Mutating a nanobody against ribosome-binding factor A

The target is ribosome-binding factor A from a Gammaproteobacteria bacterium: MPKEYGRNRRVADVIQRELASLIQKYVQDAGSGLITISTIDVSPDLRNARIYVTCMGNQLAKETIINDLNELAGQFRHELAQTSTMRSVPKLDFRFDTALERANHLTSLIDSLHNEKKDGS

The starting nanobody, numbered sequentially along its chain: QVQLQESGGGLVQAGGSLRLSCAASGSIGRILRMGWYRQAPGKEREFVAAITRRGITDYADSVKGRFTISRDNAKNTVYLQMNSLKPEDTAVYYCAVRILKGRLQEYWGQGTQVTVSS

This is the structural model for those sequences.
């Protein structure tokens, strides 16, 4: 695989590996159960990363868990900047990994592609 | 060291109201979420309500529409307004706070008794 086409995938792999231990460090035993990173989508400009997670055995509502993670996003970004070789760490945005969340994301992408033709009808 | 002081519990007739409060003090860092749990005799502790630093609320299904959680960030205090109380709401109510201080930590109060008589 060419390195140029895999660069955001390489950034995603680094974040996934390092962020998993940071989540364990900061969130362990906080009522969230086992949090697992499913996928990470890094934008082409490498400035934004969307982190999809699942939880098992959680006592807290999923929305509460996602709010906690997003409240910690700045702390995680700071930690990644301290320990990784990346020159710039993307902004982190956590979402729950559900079929509905993935379908909503796909629909938004499709709508943005068709938005320019809407005015002609 | 974080200390939580709960107040506002007591005895009330069914249909009545109570307001619980919980103040956090000490070496508290940044409080990310505050909430309430309850435990009736012979039952497991259960979630009641929580509110995040930014004001996002979450409630157990059994209390939705009857209980309202709020917080005063300047006083590090959380409130639980309990309306339309039922005998099944009888329990010890525990304050819980989630704090970032090096790591995410959770602290619990000693509990306040709420008794709802018929």
């Amino acid at each position: 695989m060419p390195k140029e086409y895999g660069r955001n995938r390489r950034v995603a792999d680094v974040i996934q590996r390092e962020l998993a231990s940071l989540i364990q460090k900061y969130v362990q035993d906080a009522g969230s159960g086992l949090i697992t990173i499913s996928t990470i989508d890094v934008s082409p400009d490498l400035r934004n990363a969307r982190i999809y997670v699942t939880c098992m055995g959680n006592q807290l509502a999923k929305e509460t868990i996602i709010n906690d993670l997003n409240e910690l996003a700045g702390q995680f970004r700071h930690e990644l900047a301290q320990t990784s070789t990346m020159r710039s760490v993307p902004k982190l945005d956590f979402r729950f990994d559900t079929a509905l969340e993935r379908a909503n994301h796909l629909t938004s992408l499709i709508d943005s592609l068709h938005n320019e033709k809407k005015d002609g009808s | 060291q974080v200390q939580l002081q709960e107040s506002g519990g007591g005895l009330v007739q069914a249909g009545g109201s109570l307001r619980l409060s919980c103040a956090a003090s000490g070496s508290i860092g940044r409080i990310l979420r505050m909430g309430w749990y309850r435990q009736a005799p012979g039952k497991e502790r259960e979630f009641v309500a929580a509110i995040t630093r930014r004001g996002i609320t979450d409630y157990a299904d059994s209390v939705k529409g009857r209980f309202t959680i709020s917080r005063d960030n300047a006083k590090n205090t959380v409130y639980l307004q309990m309306n339309s109380l039922k005998p099944e709401d009888t329990a010890v109510y525990y304050c819980a706070v989630r704090i970032l201080k090096g790591r995410l930590q959770e602290y619990w109060g000693q509990g306040t008794q709420v008794t709802v008589s018929s």

Every structure and outcome here comes from computed predictions, not from measurement.

Does Arg33→Lys, in CDR1, make the starting nanobody a better predicted binder?

Result: No, a worse one. Lysine keeps the positive charge but offers fewer hydrogen-bonding options than arginine. Neither version can be placed reliably on the target, so contacts cannot explain the difference. The starting design remains the baseline, the best design so far.

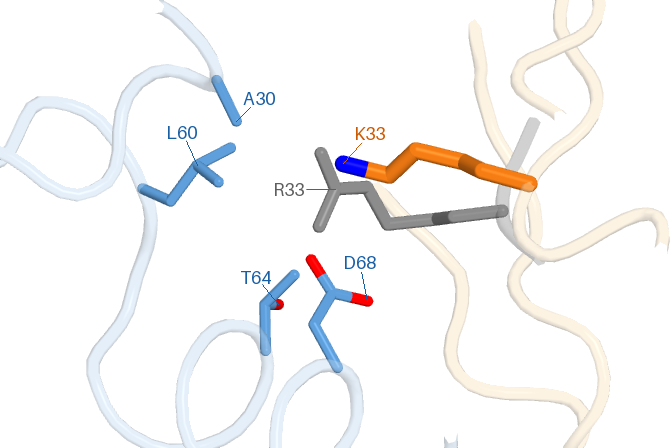
Arg33→Lys with target Ala30, Leu60, Thr64 and Asp68, showing the old side chain in gray, the new one in orange and target residues in blue. In every panel, a dashed line is a polar contact in that particular model; a bond that most other predictions lack is treated as absent in the text.

Does the Arg98→Trp + Glu106→Leu candidate, altered in CDR3, show enhanced predicted affinity over the baseline?

Result: Yes, enhanced. A credible binding pose now emerges, with Trp98 resting against target Ala30 and Leu106 grazing target Asp29. Hydrophobic side chains may suit this target loop better than charged ones, though neither mutation can be credited alone. Both enter the baseline.

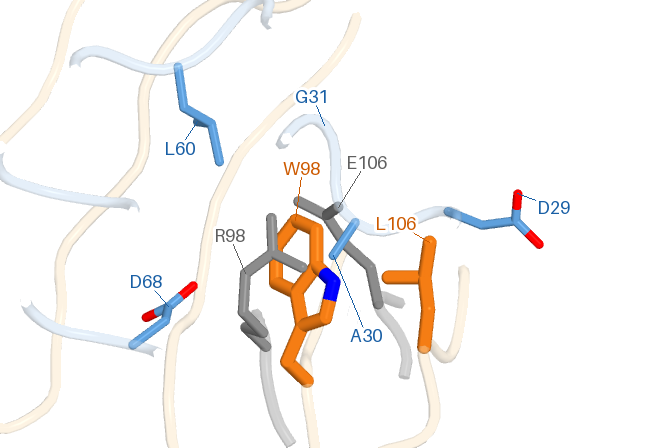
Arg98→Trp + Glu106→Leu with target Asp29, Ala30, Gly31, Leu60 and Asp68.

Is Arg30→Gly + Asp58→His, in CDR1 and CDR2, predicted to outperform the baseline at binding?

Result: No, it underperforms badly. In the baseline, Arg30 forms a salt bridge with target Glu71, while Asp58 hydrogen-bonds to target Thr64 and the Ala61 backbone. The candidate removes both charges and has no dependable pose. Either loss could be responsible, and the pair is dropped.

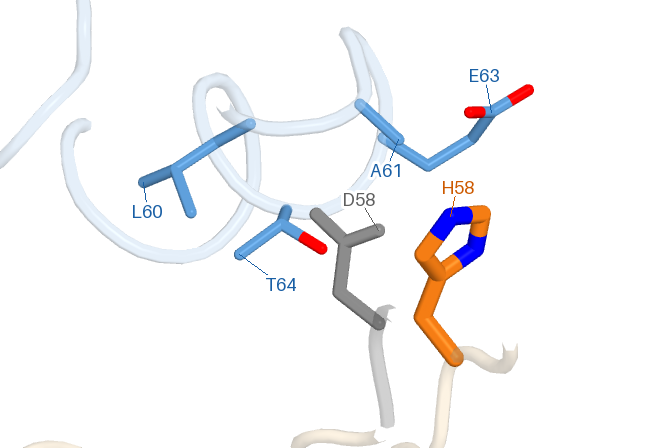
Asp58→His with target Leu60, Ala61, Glu63 and Thr64.

After Thr52→Leu + Leu100→Val, in CDR2 and CDR3, does predicted binding go down?

Result: Yes, it goes down. Thr52 hydrogen-bonds to target Asn67, which a leucine side chain cannot do. Leu100 lies against target Tyr26 and Leu72, which the shorter valine might not reach. The candidate's placement is too uncertain to check either idea, and the baseline stands.

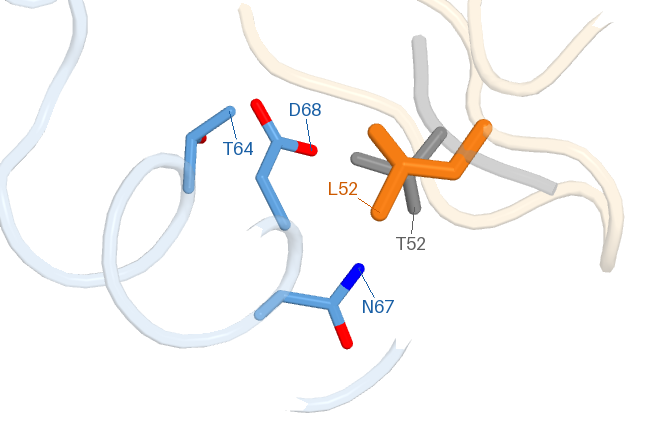
Thr52→Leu with target Thr64, Asn67 and Asp68.

Does Ala50→Val + Leu104→Gln, in CDR2 and CDR3, confer improved recognition of the target in the model?

Result: No, predicted recognition worsens sharply. In the baseline, Ala50 just brushes target Leu60, and Leu104 leans on target Tyr26. The candidate adds bulk at the first site and polarity at the second, and no trustworthy pose remains. The two effects cannot be separated, and neither mutation is kept.

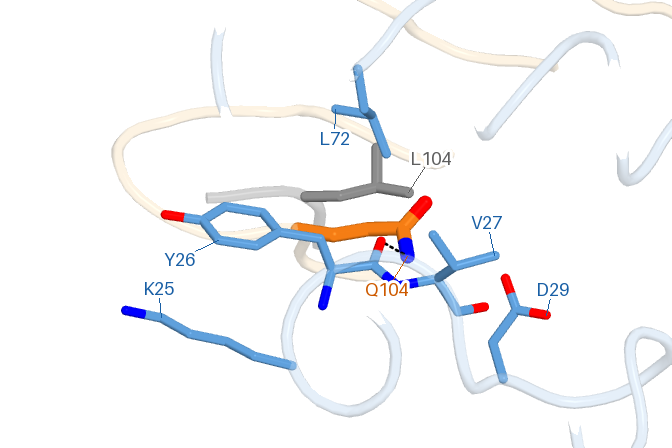
Leu104→Gln with target Lys25, Tyr26, Val27, Asp29 and Leu72.

If you tried Arg33→Tyr + Leu104→Tyr in the binder, what outcome would you anticipate for predicted binding?

Result: A steep decline. Baseline Arg33 forms a salt bridge with target Asp68 and hydrogen-bonds to the target's Ala30 backbone. Tyrosine cannot supply that charge, and the other tyrosine puts a rigid ring where Leu104 meets target Tyr26. With no reliable pose, the blame cannot be divided. The baseline stays.

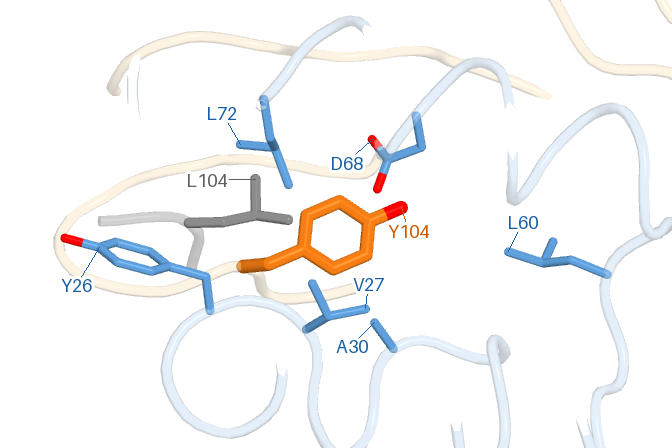
Leu104→Tyr with target Tyr26, Val27, Ala30, Leu60, Asp68 and Leu72.

Does Ala50→Phe, in CDR2, make the nanobody a better predicted binder?

Result: No, a worse one. Alanine's light touch on target Leu60 might suggest a gap to fill, but with phenylalanine the model finds no convincing pose. There may be little spare room here, which would also fit the earlier valine candidate. Ala50 stays.

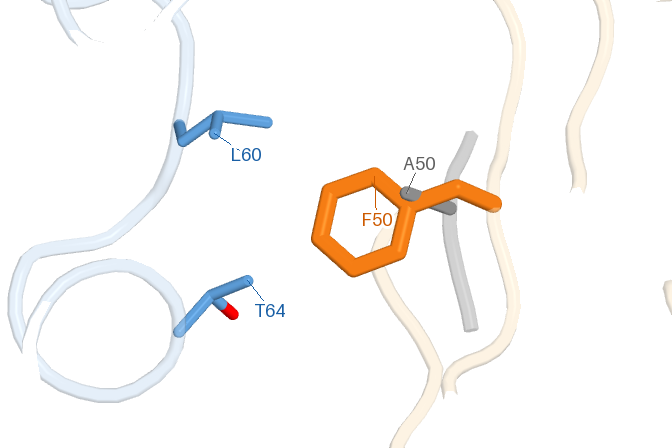
Ala50→Phe with target Leu60 and Thr64.

Does the Arg30→Ile candidate show enhanced predicted affinity over the baseline?

Result: No, greatly diminished. Isoleucine cannot reproduce the salt bridge from Arg30 to target Glu71, and the pose becomes unreliable. This single mutation shows that the position matters, probably because a short hydrophobic side chain is a poor partner for an acidic one. It is discarded.

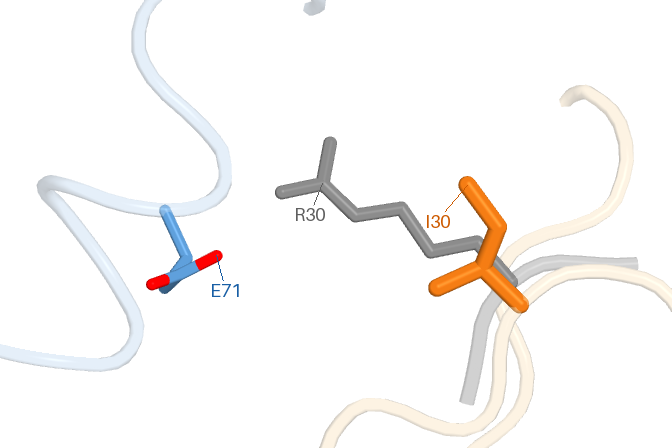
Arg30→Ile with target Glu71.

Is the Arg30→Lys candidate predicted to outperform the baseline at binding?

Result: No, they perform about alike. Lysine retains the salt bridge with target Glu71. Set beside the isoleucine and glycine candidates, this suggests that a positive charge on a long side chain matters more than arginine itself. With no gain, the baseline keeps Arg30.

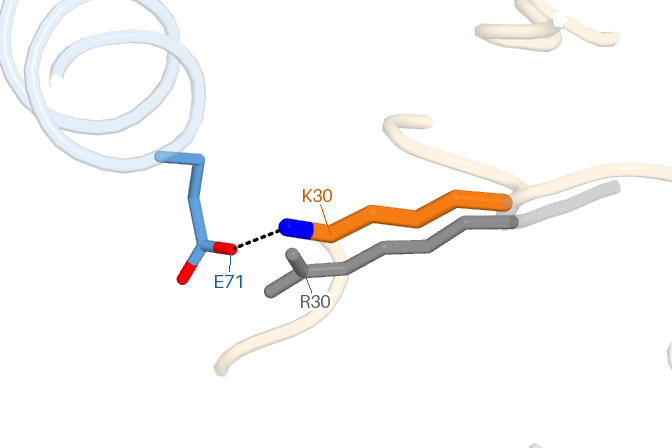
Arg30→Lys with target Glu71.

After Leu104→Arg, in CDR3, does predicted binding go down?

Result: No, it goes up instead. Where leucine only leaned on target Tyr26, arginine hydrogen-bonds to that residue's backbone, forms a salt bridge with target Asp68 and lies along target Leu72. Its long stem and charged tip plausibly suit this mixed surface.

Elsewhere, binder Tyr37, Phe47 and Trp98 gain contacts with target Ala30, Gln59 and Asp29, respectively. Binder Arg33 and Thr52 lose their hydrogen bonds to target Ala30 and Asn67, and binder Leu32 leaves target Leu72. Arg104 joins the baseline.

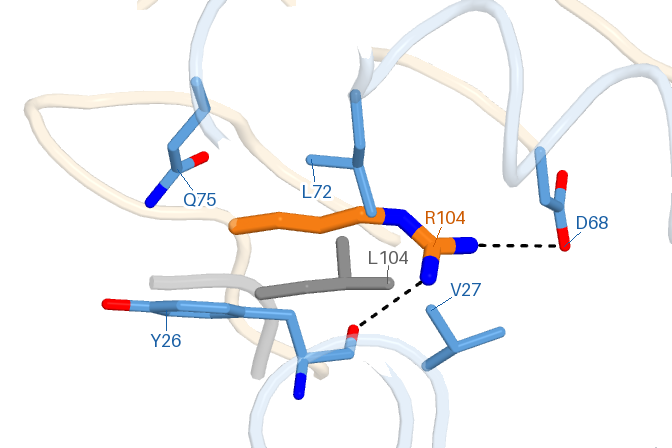
Leu104→Arg with target Tyr26, Val27, Asp68, Leu72 and Gln75.

Does Arg33→Ser confer improved recognition of the target in the model?

Result: No, predicted recognition worsens. In this baseline, Arg33 forms salt bridges with target Asp29 and Asp68. Serine touches target Thr64 and hydrogen-bonds to Asp68, but has no charge to offer. The pose shifts, gaining some contacts while binder Tyr37, Phe47 and Ile56 lose others. Since lysine also fared worse, arginine's reach and forked tip may matter along with its charge. Arg33 stays.

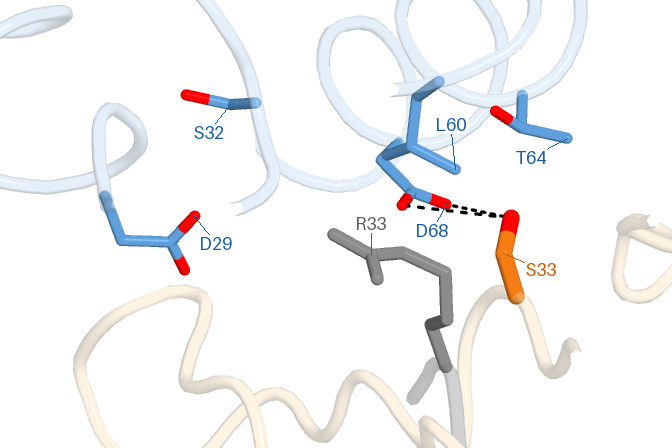
Arg33→Ser with target Asp29, Ser32, Leu60, Thr64 and Asp68.

If you tried Asp58→Asn in the binder's CDR2, what outcome would you anticipate for predicted binding?

Result: A large decline. Asp58 nestles against target Leu60, Ala61 and Thr64, hydrogen-bonding to Thr64 and the Ala61 backbone. Asparagine is nearly the same size, yet no reliable pose survives. It loses the charge and trades an accepting oxygen for a donating amide group, which likely suits these partners poorly. Asp58 stays.

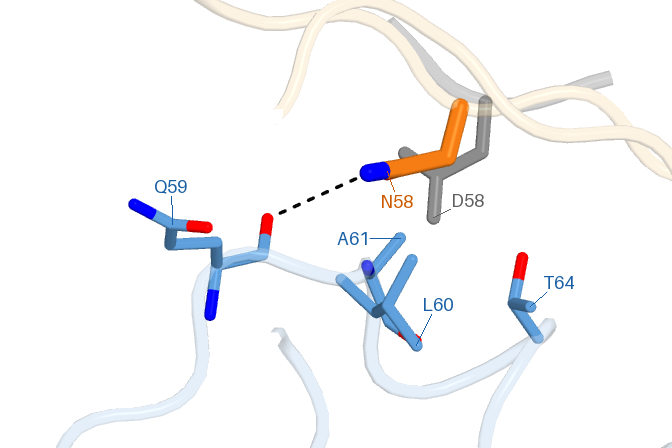
Asp58→Asn with target Gln59, Leu60, Ala61 and Thr64.

Does Leu32→Tyr, in CDR1, make the nanobody a better predicted binder?

Result: No, it is about the same. Leucine only skims target Glu71, whereas tyrosine spreads over target Asp68, Glu71 and Leu72. However, binder Arg104 loses its salt bridge with Asp68, so gain and loss may cancel. The baseline keeps Leu32.

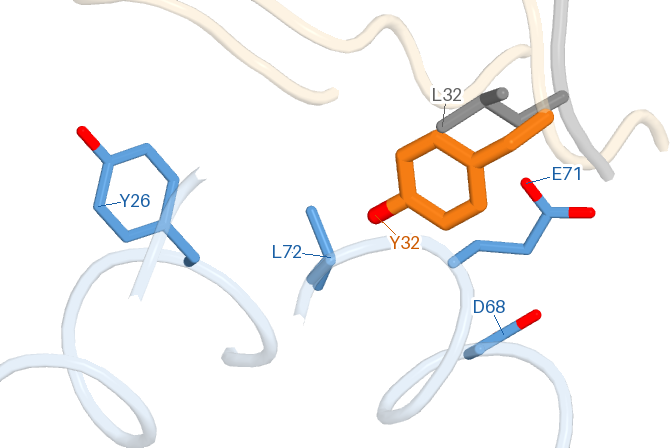
Leu32→Tyr with target Tyr26, Asp68, Glu71 and Leu72.

Does the Leu32→Phe + Leu100→Tyr candidate show enhanced predicted affinity over the baseline?

Result: No, greatly diminished. The baseline leucines make only glancing contact, Leu32 with target Glu71 and Leu100 with target Gln75. With both replaced by rings, the binder cannot be placed with confidence. The tolerance of tyrosine at position 32 casts suspicion on Tyr100 or on the combination, but nothing isolates the cause. Both mutations are dropped.

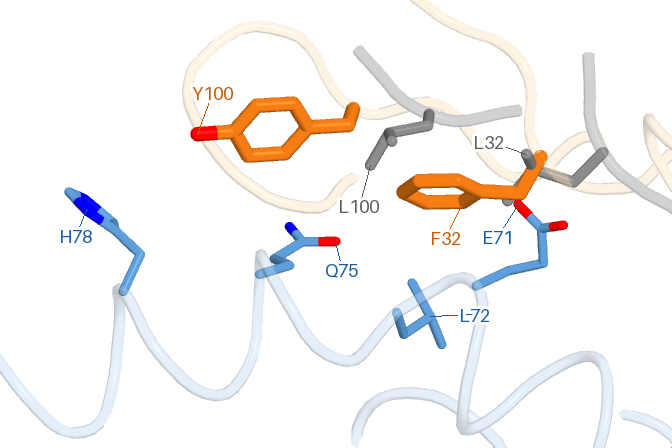
Leu32→Phe + Leu100→Tyr with target Glu71, Leu72, Gln75 and His78.

Is the Arg104→Gly candidate predicted to outperform the baseline at binding?

Result: Yes, it outperforms. Arginine's contacts with target Tyr26, Asp68 and Leu72 vanish, and glycine instead makes a backbone-to-backbone hydrogen bond with target Lys25. Binder Leu32 returns to target Leu72, while binder Arg33 regains the target's Ala30 backbone and touches Leu60. Binder Tyr37, Trp98 and Arg103 give up some contacts.

Glycine's flexibility may let CDR3 settle differently. Both arginine and glycine improve on leucine, apparently by different routes, though each hydrogen-bonds to the target's backbone. Gly104 enters the baseline.

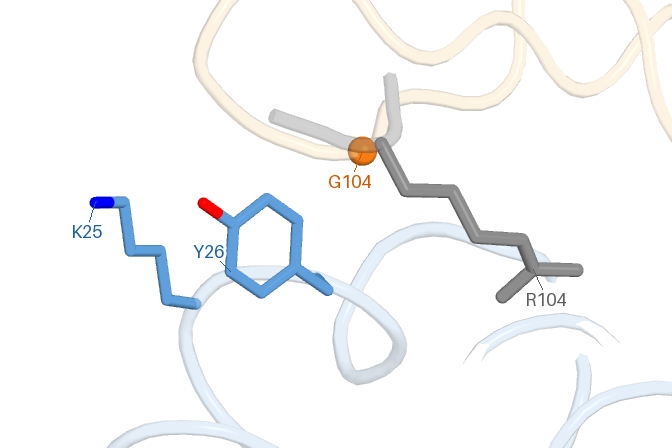
Arg104→Gly with target Lys25 and Tyr26, the old binder laid onto the new pose.

With Gly104 in place, does predicted binding go down after Asp58→Asn?

Result: Yes, it goes far down. Asparagine keeps the hydrogen bond to target Thr64 but loses the one to the Ala61 backbone, along with aspartate's snug fit. The backbone hydrogen bonds from binder Phe47 to target Gln59 and from binder Gly104 to target Lys25 also disappear. A large drop in both backgrounds suggests that aspartate helps anchor the whole pose, and it stays.

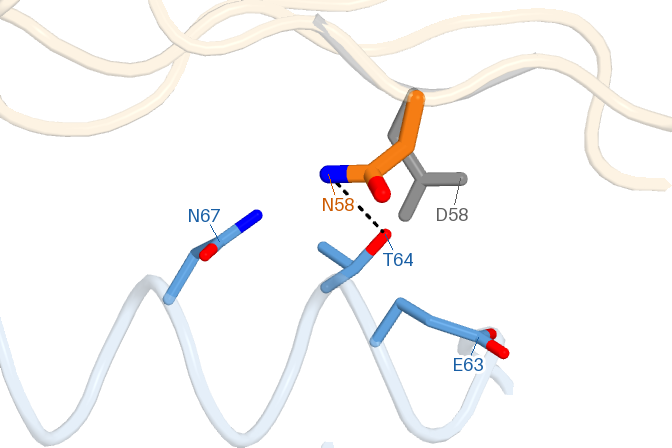
Asp58→Asn with target Glu63, Thr64 and Asn67, the old binder laid onto the new pose.

Does Leu32→Ile confer improved recognition of the target in the model?

Result: No, predicted recognition worsens. Leucine rests on target Leu72, and isoleucine reaches target Asp68 and Glu71 as well. Binder Arg103 gains contact with target Tyr26 but loses its salt bridge with target Asp29, while binder Arg33 leaves target Leu60 and Gly104 loses its bond to target Lys25. Branching close to the backbone may nudge the neighbouring loops out of place. Leu32 stays.

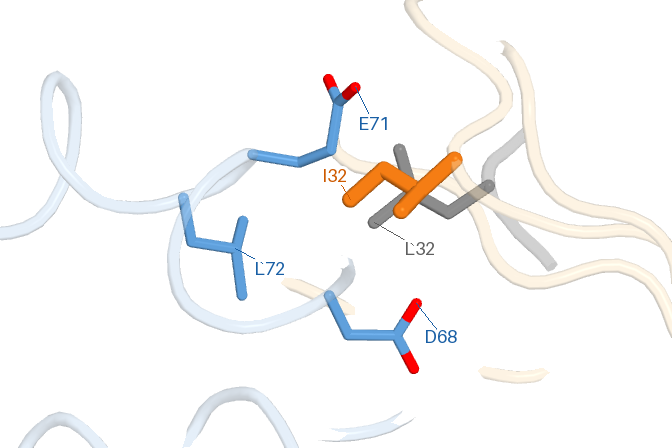
Leu32→Ile with target Asp68, Glu71 and Leu72.

The best design overall carries Arg98→Trp + Glu106→Leu + Leu104→Gly. It is predicted to bind far better than the start, although its modelled interface is only moderately certain.

Its sequence is: QVQLQESGGGLVQAGGSLRLSCAASGSIGRILRMGWYRQAPGKEREFVAAITRRGITDYADSVKGRFTISRDNAKNTVYLQMNSLKPEDTAVYYCAVWILKGRGQLYWGQGTQVTVSS

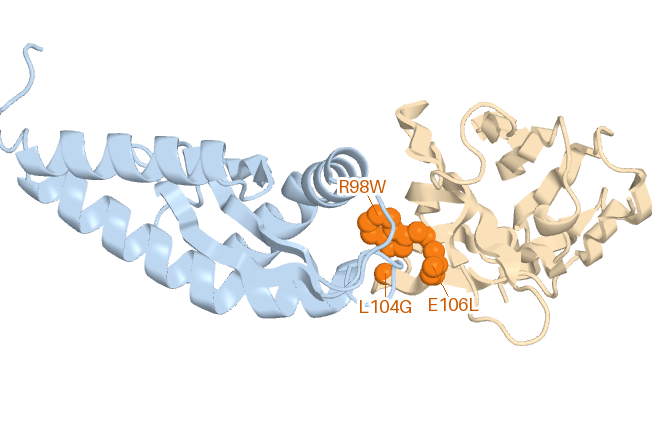
The whole final complex, with the target in pale blue, the binder in pale orange and the side chains that differ from the start as orange spheres.

The predictions favor a binder that meets the target's acidic residues with positive charges. In the final model, binder Arg33 pairs with target Asp68, Arg53 with Glu71 and Arg103 with Asp29, though only the first of these was varied. Binder position 30 favors arginine or lysine, even though Arg30 ends up bonding to the backbone of target Glu71. Position 58 strongly favors aspartate, facing target Ala61 and Thr64.

The predictions also favor hydrophobic cover for the target's Tyr26, Val27, Ala30 and Leu72, supplied chiefly by binder Trp98 with help from Leu32, Leu100 and Leu106. Trp98 and Leu106 are supported only as a pair. Glycine does best at binder position 104, bonding backbone to backbone with target Lys25, as Leu106 does with target Asp29 and framework Phe47 with target Gln59.

The predictions disfavor removing the charge at binder positions 30 or 58, replacing Arg33, adding bulk at position 50 and putting isoleucine at position 32. Wider contact by one side chain is not enough when it costs hydrogen bonds and salt bridges elsewhere.